Side-chain replacements in a minibinder against a SUI1 domain protein

The target was a SUI1 domain-containing protein from Agaricomycetidae, and the sequence used may represent just one domain of it. The site combined a basic patch, formed by strands and a loop, with a nearby lysine-rich helix and the loop that follows it.

Target sequence: MSVQNLNSFDPFADEGDPLGGNNDVGSQQNYIHIRIQQRNGRKTLTTLQGLPKEYDSKKLLKAFKKEFACNGTLVDDEEMGQVIQLQGDQRVKIANFLTEEGIPKNTIKLHGF

Starting binder, 77 residues: QSPFERAFEEFEREMRRAEKEYSSKRVIAREMLRVGRRLLKRAIREAPGYSEEELADDIEDFIEFALGFIKDHLEDQ

A model of the two together, with the target as the first chain:
């Protein structure tokens, strides 16, 4: 696991993409997960889940859309709560943004590298 | 990079140019609506191999982006 890695992604830790496709197995209560997936085989989406409740997902989505010049939406999931979806591969930009807001890098998991 | 991804990027660059070139929010909004229409038409023309569903989805995404981007920038000014 490269959770100690500051801005680098450790492809070894998540190489198998255990959340690949349609299955988000289990709850990661203390981790923020940033993943990519293909929506229709041609379009990349970035998902962000696991934000602490003190963060306003709606305000963050607005900031992300403006700062990253991308479209995005909020999706309510029965198990995962509010999930932010952004068009494109925004994984690094999101991680940097959250780190600058004070979220510890070791609580952020970047997937799919 | 898809034609729609290019349109997203170009729309942002055109907004930054418009904000430097014009001071009136109304003029900027009018210009960016014109730019958005142009970029959308081009992206549709350049999207080979799209199914009707894929094309409609990308069109919707661009329209939501463009209108939201304009709205947010004008509210912040």
């Amino acid at each position: 696991m490269s959770v100690q890695n500051l801005n680098s992604f450790d492809p070894f830790a998540d190489e198998g993409d255990p959340l690949g496709g349609n299955n988000d197995v289990g709850s990661q209560q203390n981790y923020i997960h940033i993943r990519i997936q293909q929506r229709n085989g041609r379009k990349t989406l970035t998902t962000l889940q696991g934000l602490p409740k003190e963060y306003d997902s709606k305000k963050l989505l607005k900031a992300f859309k403006k700062e990253f010049a991308c479209n995005g939406t909020l999706v309510d999931d029965e198990e995962m709560g509010q999930v932010i979806q952004l068009q494109g591969d925004q994984r690094v930009k999101i991680a940097n943004f959250l780190t600058e807001e004070g979220i510890p890098k070791n609580t952020i998991k970047l997937h799919g590298f | 990079q898809s034609p729609f991804e290019r349109a997203f990027e170009e729309f942002e660059r055109e907004m930054r140019r418009a904000e430097k070139e014009y001071s009136s929010k109304r003029v900027i909004a009018r210009e960016m609506l014109r730019v958005g229409r142009r970029l959308l038409k081009r992206a549709i023309r350049e999207a080979p191999g799209y199914s009707e569903e894929e094309l409609a989805d990308d069109i919707e995404d661009f329209i939501e982006f463009a209108l939201g981007f304009i709205k947010d920038h004008l509210e912040d000014q």

All structures and outcomes here were computed, not measured, with changes in binding judged from each variant's predicted interface.

The starting binder made most of its contacts through helix 3. Its Glu54, Asp57, Asp58 and Asp61 faced the target's basic patch of Arg39, Arg42 and Lys43. Its Phe65 and Phe69, along with Phe8 and Glu12 from helix 1, lay against the target loop of Ala69, Cys70 and Asn71. Acidic residues near the binder's C terminus met target Lys62 and Lys66. Each variant was made from the best design so far and compared with it, and only improvements were carried forward.

D58K reversed the charge of binder Asp58, a helix 3 residue that formed a salt bridge with target Lys43. The predicted effect on binding was a probable impairment. The variant could not be placed on the target with confidence, so its contacts were unknown. A lysine here would remove the salt bridge and probably repel Lys43.

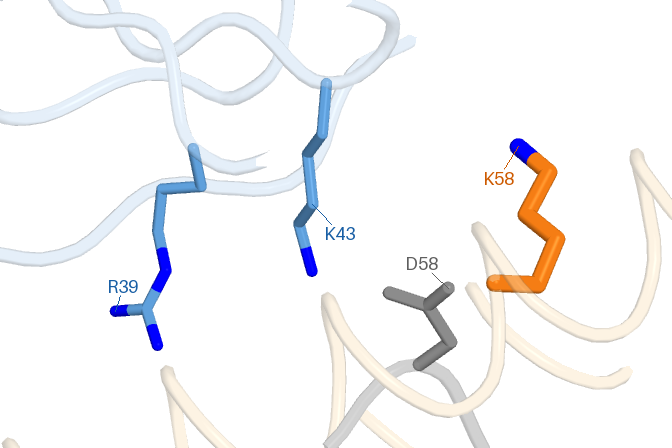
D58K near target Arg39 and Lys43, with the old side chain in gray, the new one in orange and target residues in blue. Each close-up shows one of several predicted models, with close polar atoms joined by dashes; the text follows the consensus of the predictions, so the two can differ.

D58A cut the same aspartate back to a methyl group, removing the carboxylate that paired with target Lys43. This replacement was predicted to weaken the interaction. Again no reliable pose emerged. Since alanine adds neither positive charge nor bulk, the result suggested that the aspartate itself was contributing.

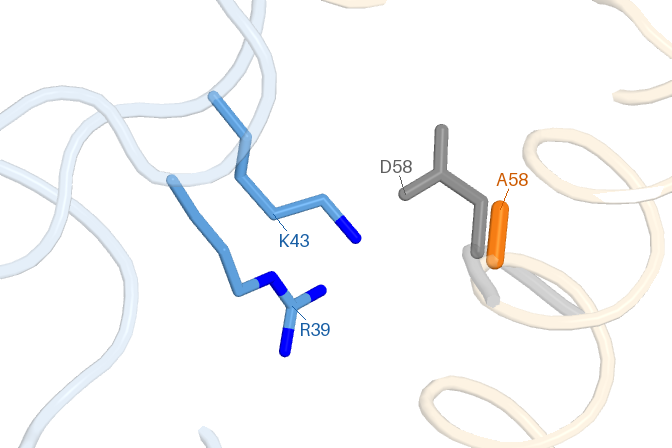
D58A laid onto the earlier design's pose, with target Arg39 and Lys43.

D57E added a methylene to binder Asp57 in helix 3, which had salt bridges to target Arg39 and Lys43. The calculations indicated that it favored complex formation, and the variant became the best design so far. Glu57 kept the bridge to Arg39, paired with Arg42 in place of Lys43, and hydrogen bonded to target Asn40. Farther along the helix, binder His73 came to rest against target Lys66. The longer side chain probably let the same charge reach more of the basic patch.

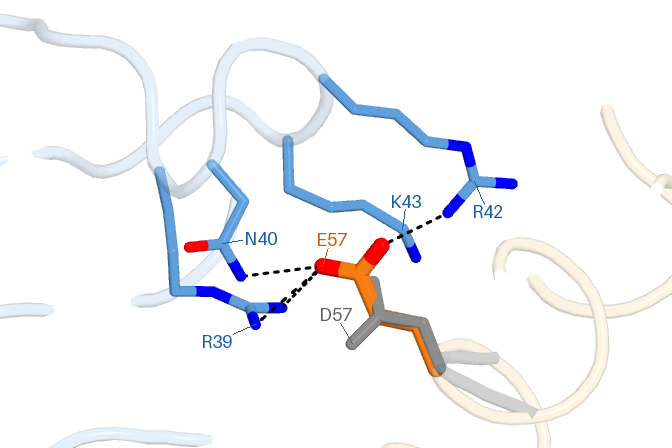
D57E with target Arg39, Asn40, Arg42 and Lys43, the old binder laid onto the new pose.

E54Y put an aromatic ring in place of binder Glu54, which lay against target Arg42 from helix 3 and by now also formed a salt bridge with it. Predicted affinity declined from that of the best design so far. The modelled complex was too uncertain to read. Tyrosine can stack on arginine, but any such contact apparently fell short of replacing the charge pair.

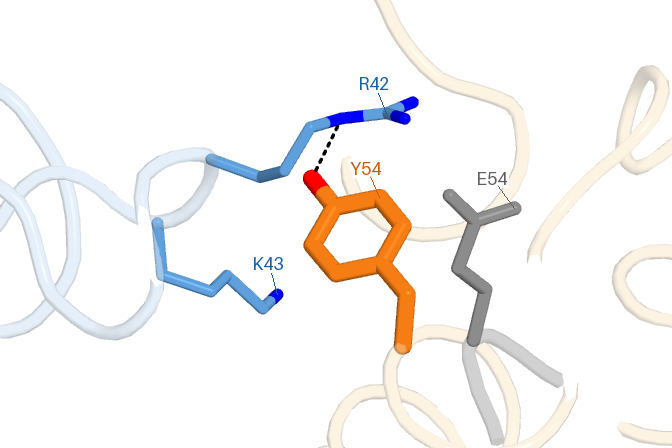
E54Y beside target Arg42 and Lys43.

D61E lengthened binder Asp61, in the middle of helix 3. The aspartate had salt bridges to target Arg39 and Lys43, a hydrogen bond to Gln87 and a backbone hydrogen bond with Asn71. The prediction was a large impairment of binding, and no dependable pose was found. Because the charge was unchanged, geometry was the likely cause: these closely grouped partners may leave little room to move the carboxylate.

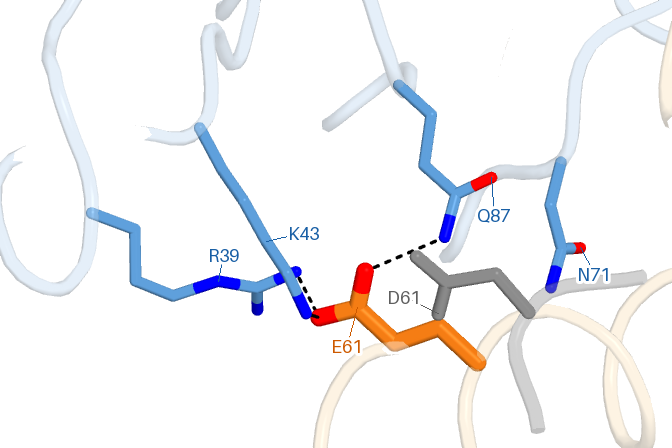
D61E among target Arg39, Lys43, Asn71 and Gln87.

D61W set a bulky indole where binder Asp61 had engaged target Arg39, Lys43, Asn71 and Gln87. It was computed to weaken the interaction greatly. The binder's position was unresolved, but tryptophan cannot form the salt bridges and would probably crowd a polar site where even glutamate had fared badly.

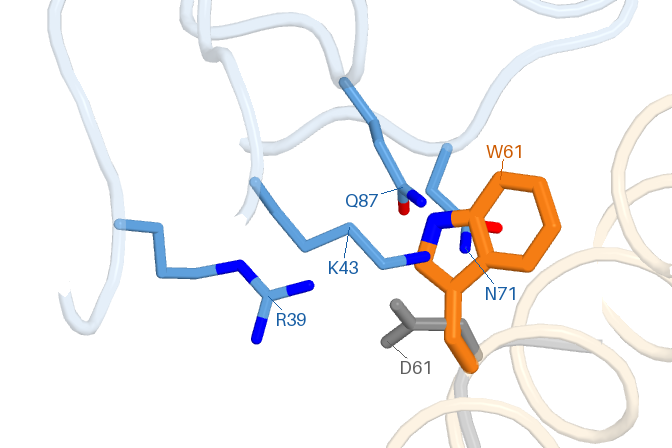
D61W laid onto the earlier design's pose, with target Arg39, Lys43, Asn71 and Gln87.

E64D shortened binder Glu64, a helix 3 residue resting against target Asn71. The calculations indicated that it disfavored complex formation. Without a trustworthy pose, the cause stayed open. Aspartate may have fallen short of Asn71, and it is also generally less favorable in a helix than glutamate.

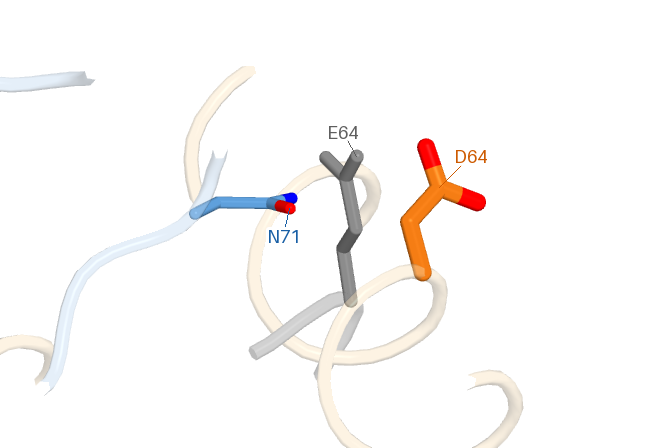
E64D next to target Asn71.

F8M exchanged a rigid ring for a flexible hydrophobic chain in helix 1, where binder Phe8 by this stage only grazed target Ala69, Asn71 and Gln87. Predicted affinity showed a large improvement over the best design so far, and D57E+F8M was carried forward. Met8 made only faint contact with Ala69 and Asn71. Meanwhile, binder His73 left target Lys66, and the salt bridges from binder Glu75 to target Lys62 and from binder Asp76 to target Lys66 disappeared. These contacts did not explain the gain, although methionine may have let the binder's helices settle differently against the target.

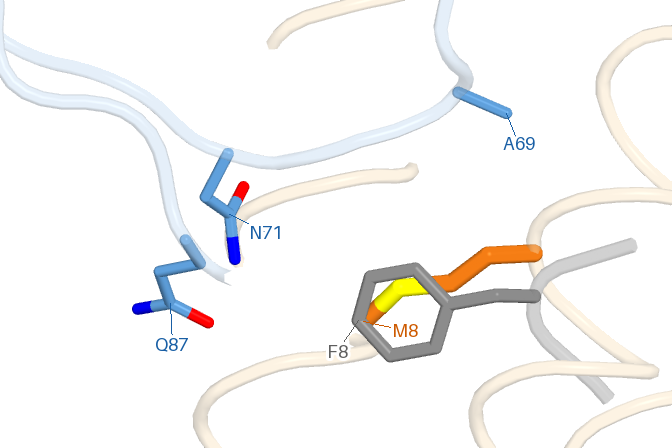
F8M near target Ala69, Asn71 and Gln87.

F65G removed the side chain of binder Phe65 in helix 3. This residue had covered target Ala69 and Cys70 and shared a backbone hydrogen bond with Asn71. The predicted result was a severe impairment of binding. Gly65 merely brushed Asn71. Binder Glu57 lost its contact with target Lys43, as did binder Glu64 with Asn71, while new contacts appeared from binder Glu9 to target Ala69 and from binder Tyr50 to target Arg42. The ring probably served as a hydrophobic anchor, though glycine could also have loosened the helix.

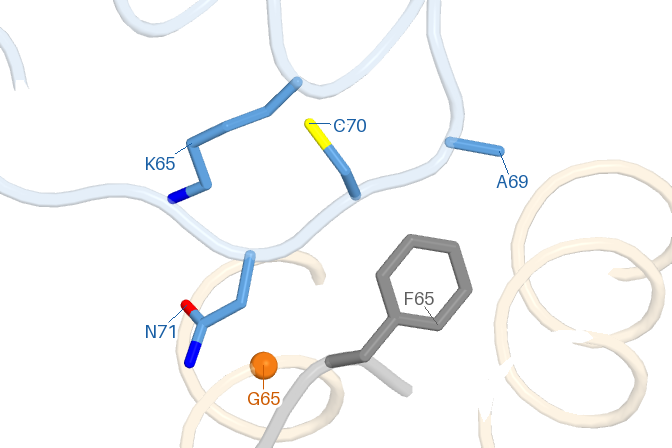
F65G with target Lys65, Ala69, Cys70 and Asn71.

E57W replaced binder Glu57, which formed salt bridges with target Arg39 and Arg42, hydrogen bonded to Asn40 and leaned on Lys43. The replacement was predicted to weaken the interaction sharply, and it gave no credible pose. Loss of the charge, added bulk or both could have been responsible.

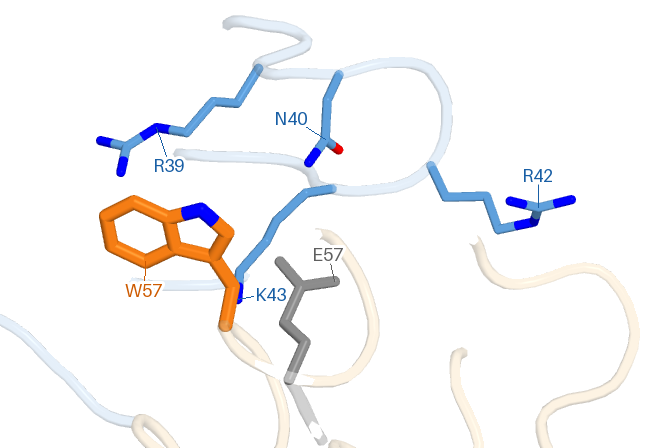
E57W among target Arg39, Asn40, Arg42 and Lys43.

D58Q put a longer, neutral amide in place of binder Asp58, now paired with both Arg42 and Lys43 of the target. The calculations indicated that it strongly disfavored complex formation. No contacts could be assigned reliably. Glutamine can make hydrogen bonds but not salt bridges, so the result, like those for lysine and alanine, pointed to a need for negative charge. Its extra length may also have mattered.

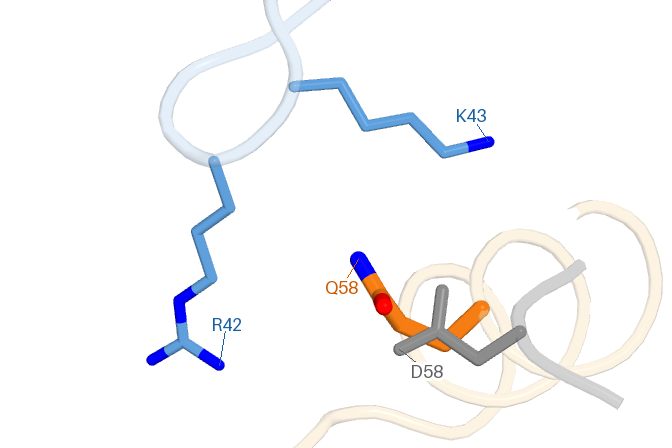
D58Q beside target Arg42 and Lys43.

E57Q kept the shape of binder Glu57 but neutralized the group that faced target Arg39, Asn40 and Arg42. Predicted affinity fell far below that of the best design so far, and the binder's placement was uncertain. With size nearly unchanged, this was a cleaner comparison than tryptophan, and it implied that position 57 depended on charge as well as reach.

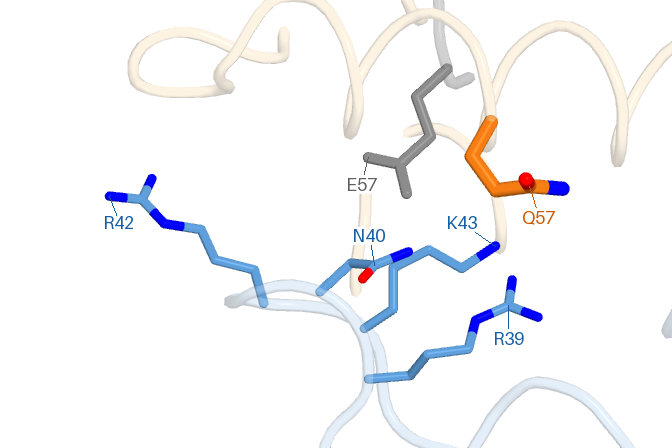
E57Q with target Arg39, Asn40, Arg42 and Lys43.

D58E kept the charge of binder Asp58 while lengthening the side chain that bridged target Arg42 and Lys43. The computed effect on binding was a probable impairment. Glu58 lay against Lys43 and retained that salt bridge, but neither it nor binder Glu57 paired with Arg42 any longer. That arginine instead met binder Gly49 and Tyr50, and binder Glu64 lost touch with target Asn71. The shorter acid seemed to hold its charge where both basic residues could share it.

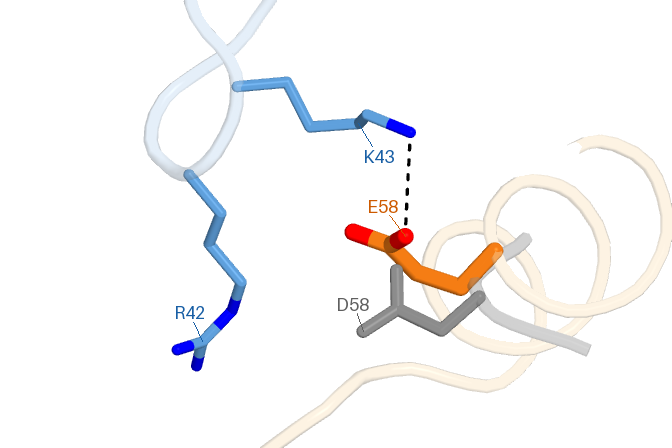
D58E beside target Arg42 and Lys43.

F69Q introduced a polar side chain at binder Phe69 in helix 3, whose ring at this point lay against target Lys66. It was predicted to strengthen the interaction, making D57E+F8M+F69Q the best design so far. Gln69 only skimmed target Lys65 and Lys66. Binder Met8 gained contact with target Cys70, and binder Glu12 shifted from target Ala69 to Lys66. A flexible amide may suit these lysines better than a large ring, though such light contact left that explanation tentative.

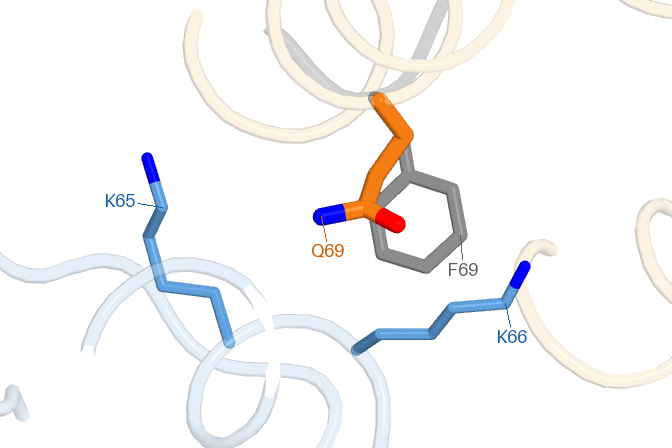
F69Q near target Lys65 and Lys66.

E12V placed a small hydrophobic residue in helix 1, where binder Glu12 had rested on target Lys66 without forming a salt bridge. The calculations indicated that it favored complex formation, and it joined the retained replacements. Val12 sat against target Ala69, binder Gln69 settled onto target Lys66, and binder Met8 gave up its contact with target Cys70. Valine plausibly offered the alanine's methyl group a better partner than a charged side chain could.

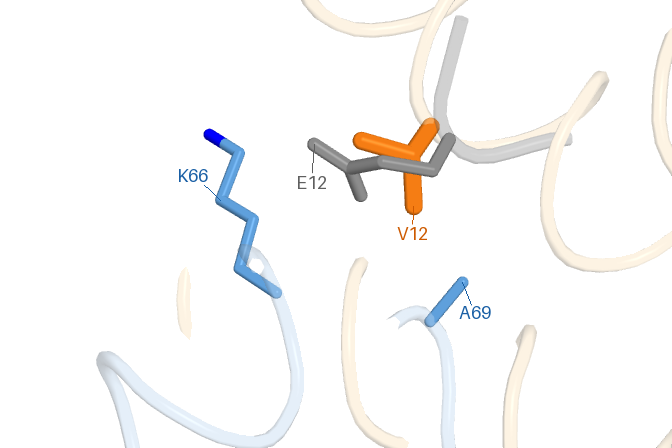
E12V with target Lys66 and Ala69.

E19D shortened binder Glu19, a helix 1 residue that had a salt bridge to target Lys66. Predicted affinity showed no clear departure from the best design so far, so Glu19 stayed. Asp19 had no persistent contact with the target. Binder Gln69 also lost its contact with Lys66, while binder Phe65 gained packing against target Asn71. Either the salt bridge contributed little or the rearrangement made up for it.

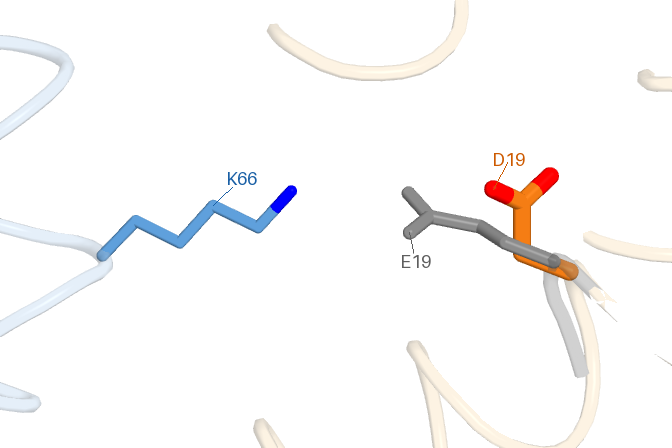
E19D near target Lys66.

The best design overall was F8M+E12V+D57E+F69Q. Its predicted binding was far better than that of the starting design, and its interface was modelled with confidence.

Final binder: QSPFERAMEEFVREMRRAEKEYSSKRVIAREMLRVGRRLLKRAIREAPGYSEEELAEDIEDFIEFALGQIKDHLEDQ

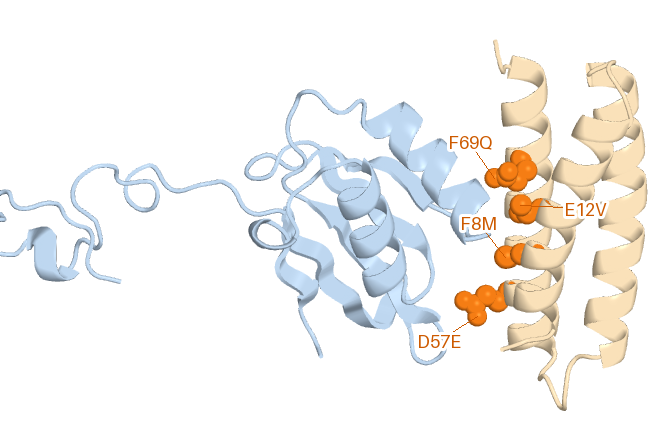
The whole final complex, with the target in pale blue, the binder in pale orange and the side chains that differ from the start as orange spheres.

Against this target, the predictions favored an acidic helix face directed at Arg39, Arg42 and Lys43, with side-chain length matched to each position. On the binder, that meant glutamate at 54 to pair with target Arg42, and glutamate at 57 to reach target Arg39, Asn40 and Arg42. It meant aspartate at 58 to bridge target Arg42 and Lys43, and aspartate at 61 beside target Lys43 and Asn71. Every tested removal of these charges lowered predicted binding, and the extra methylene that helped at 57 hurt at 58 and, more severely, at 61.

At the target loop from Ala69 to Asn71, the predictions favored keeping binder Phe65 as the apparent anchor, with glutamate at 64 beside it and methionine at 8 and valine at 12 adding nonpolar contact from helix 1. Near the target's lysine-rich helix, glutamine was preferred to phenylalanine at binder position 69, and individual salt bridges to target Lys62 and Lys66 appeared dispensable. The changes to avoid, on these calculations, were neutralizing or reversing the central acids, replacing them with aromatics, lengthening Asp58 or Asp61, shortening Glu64 and stripping the side chain from Phe65.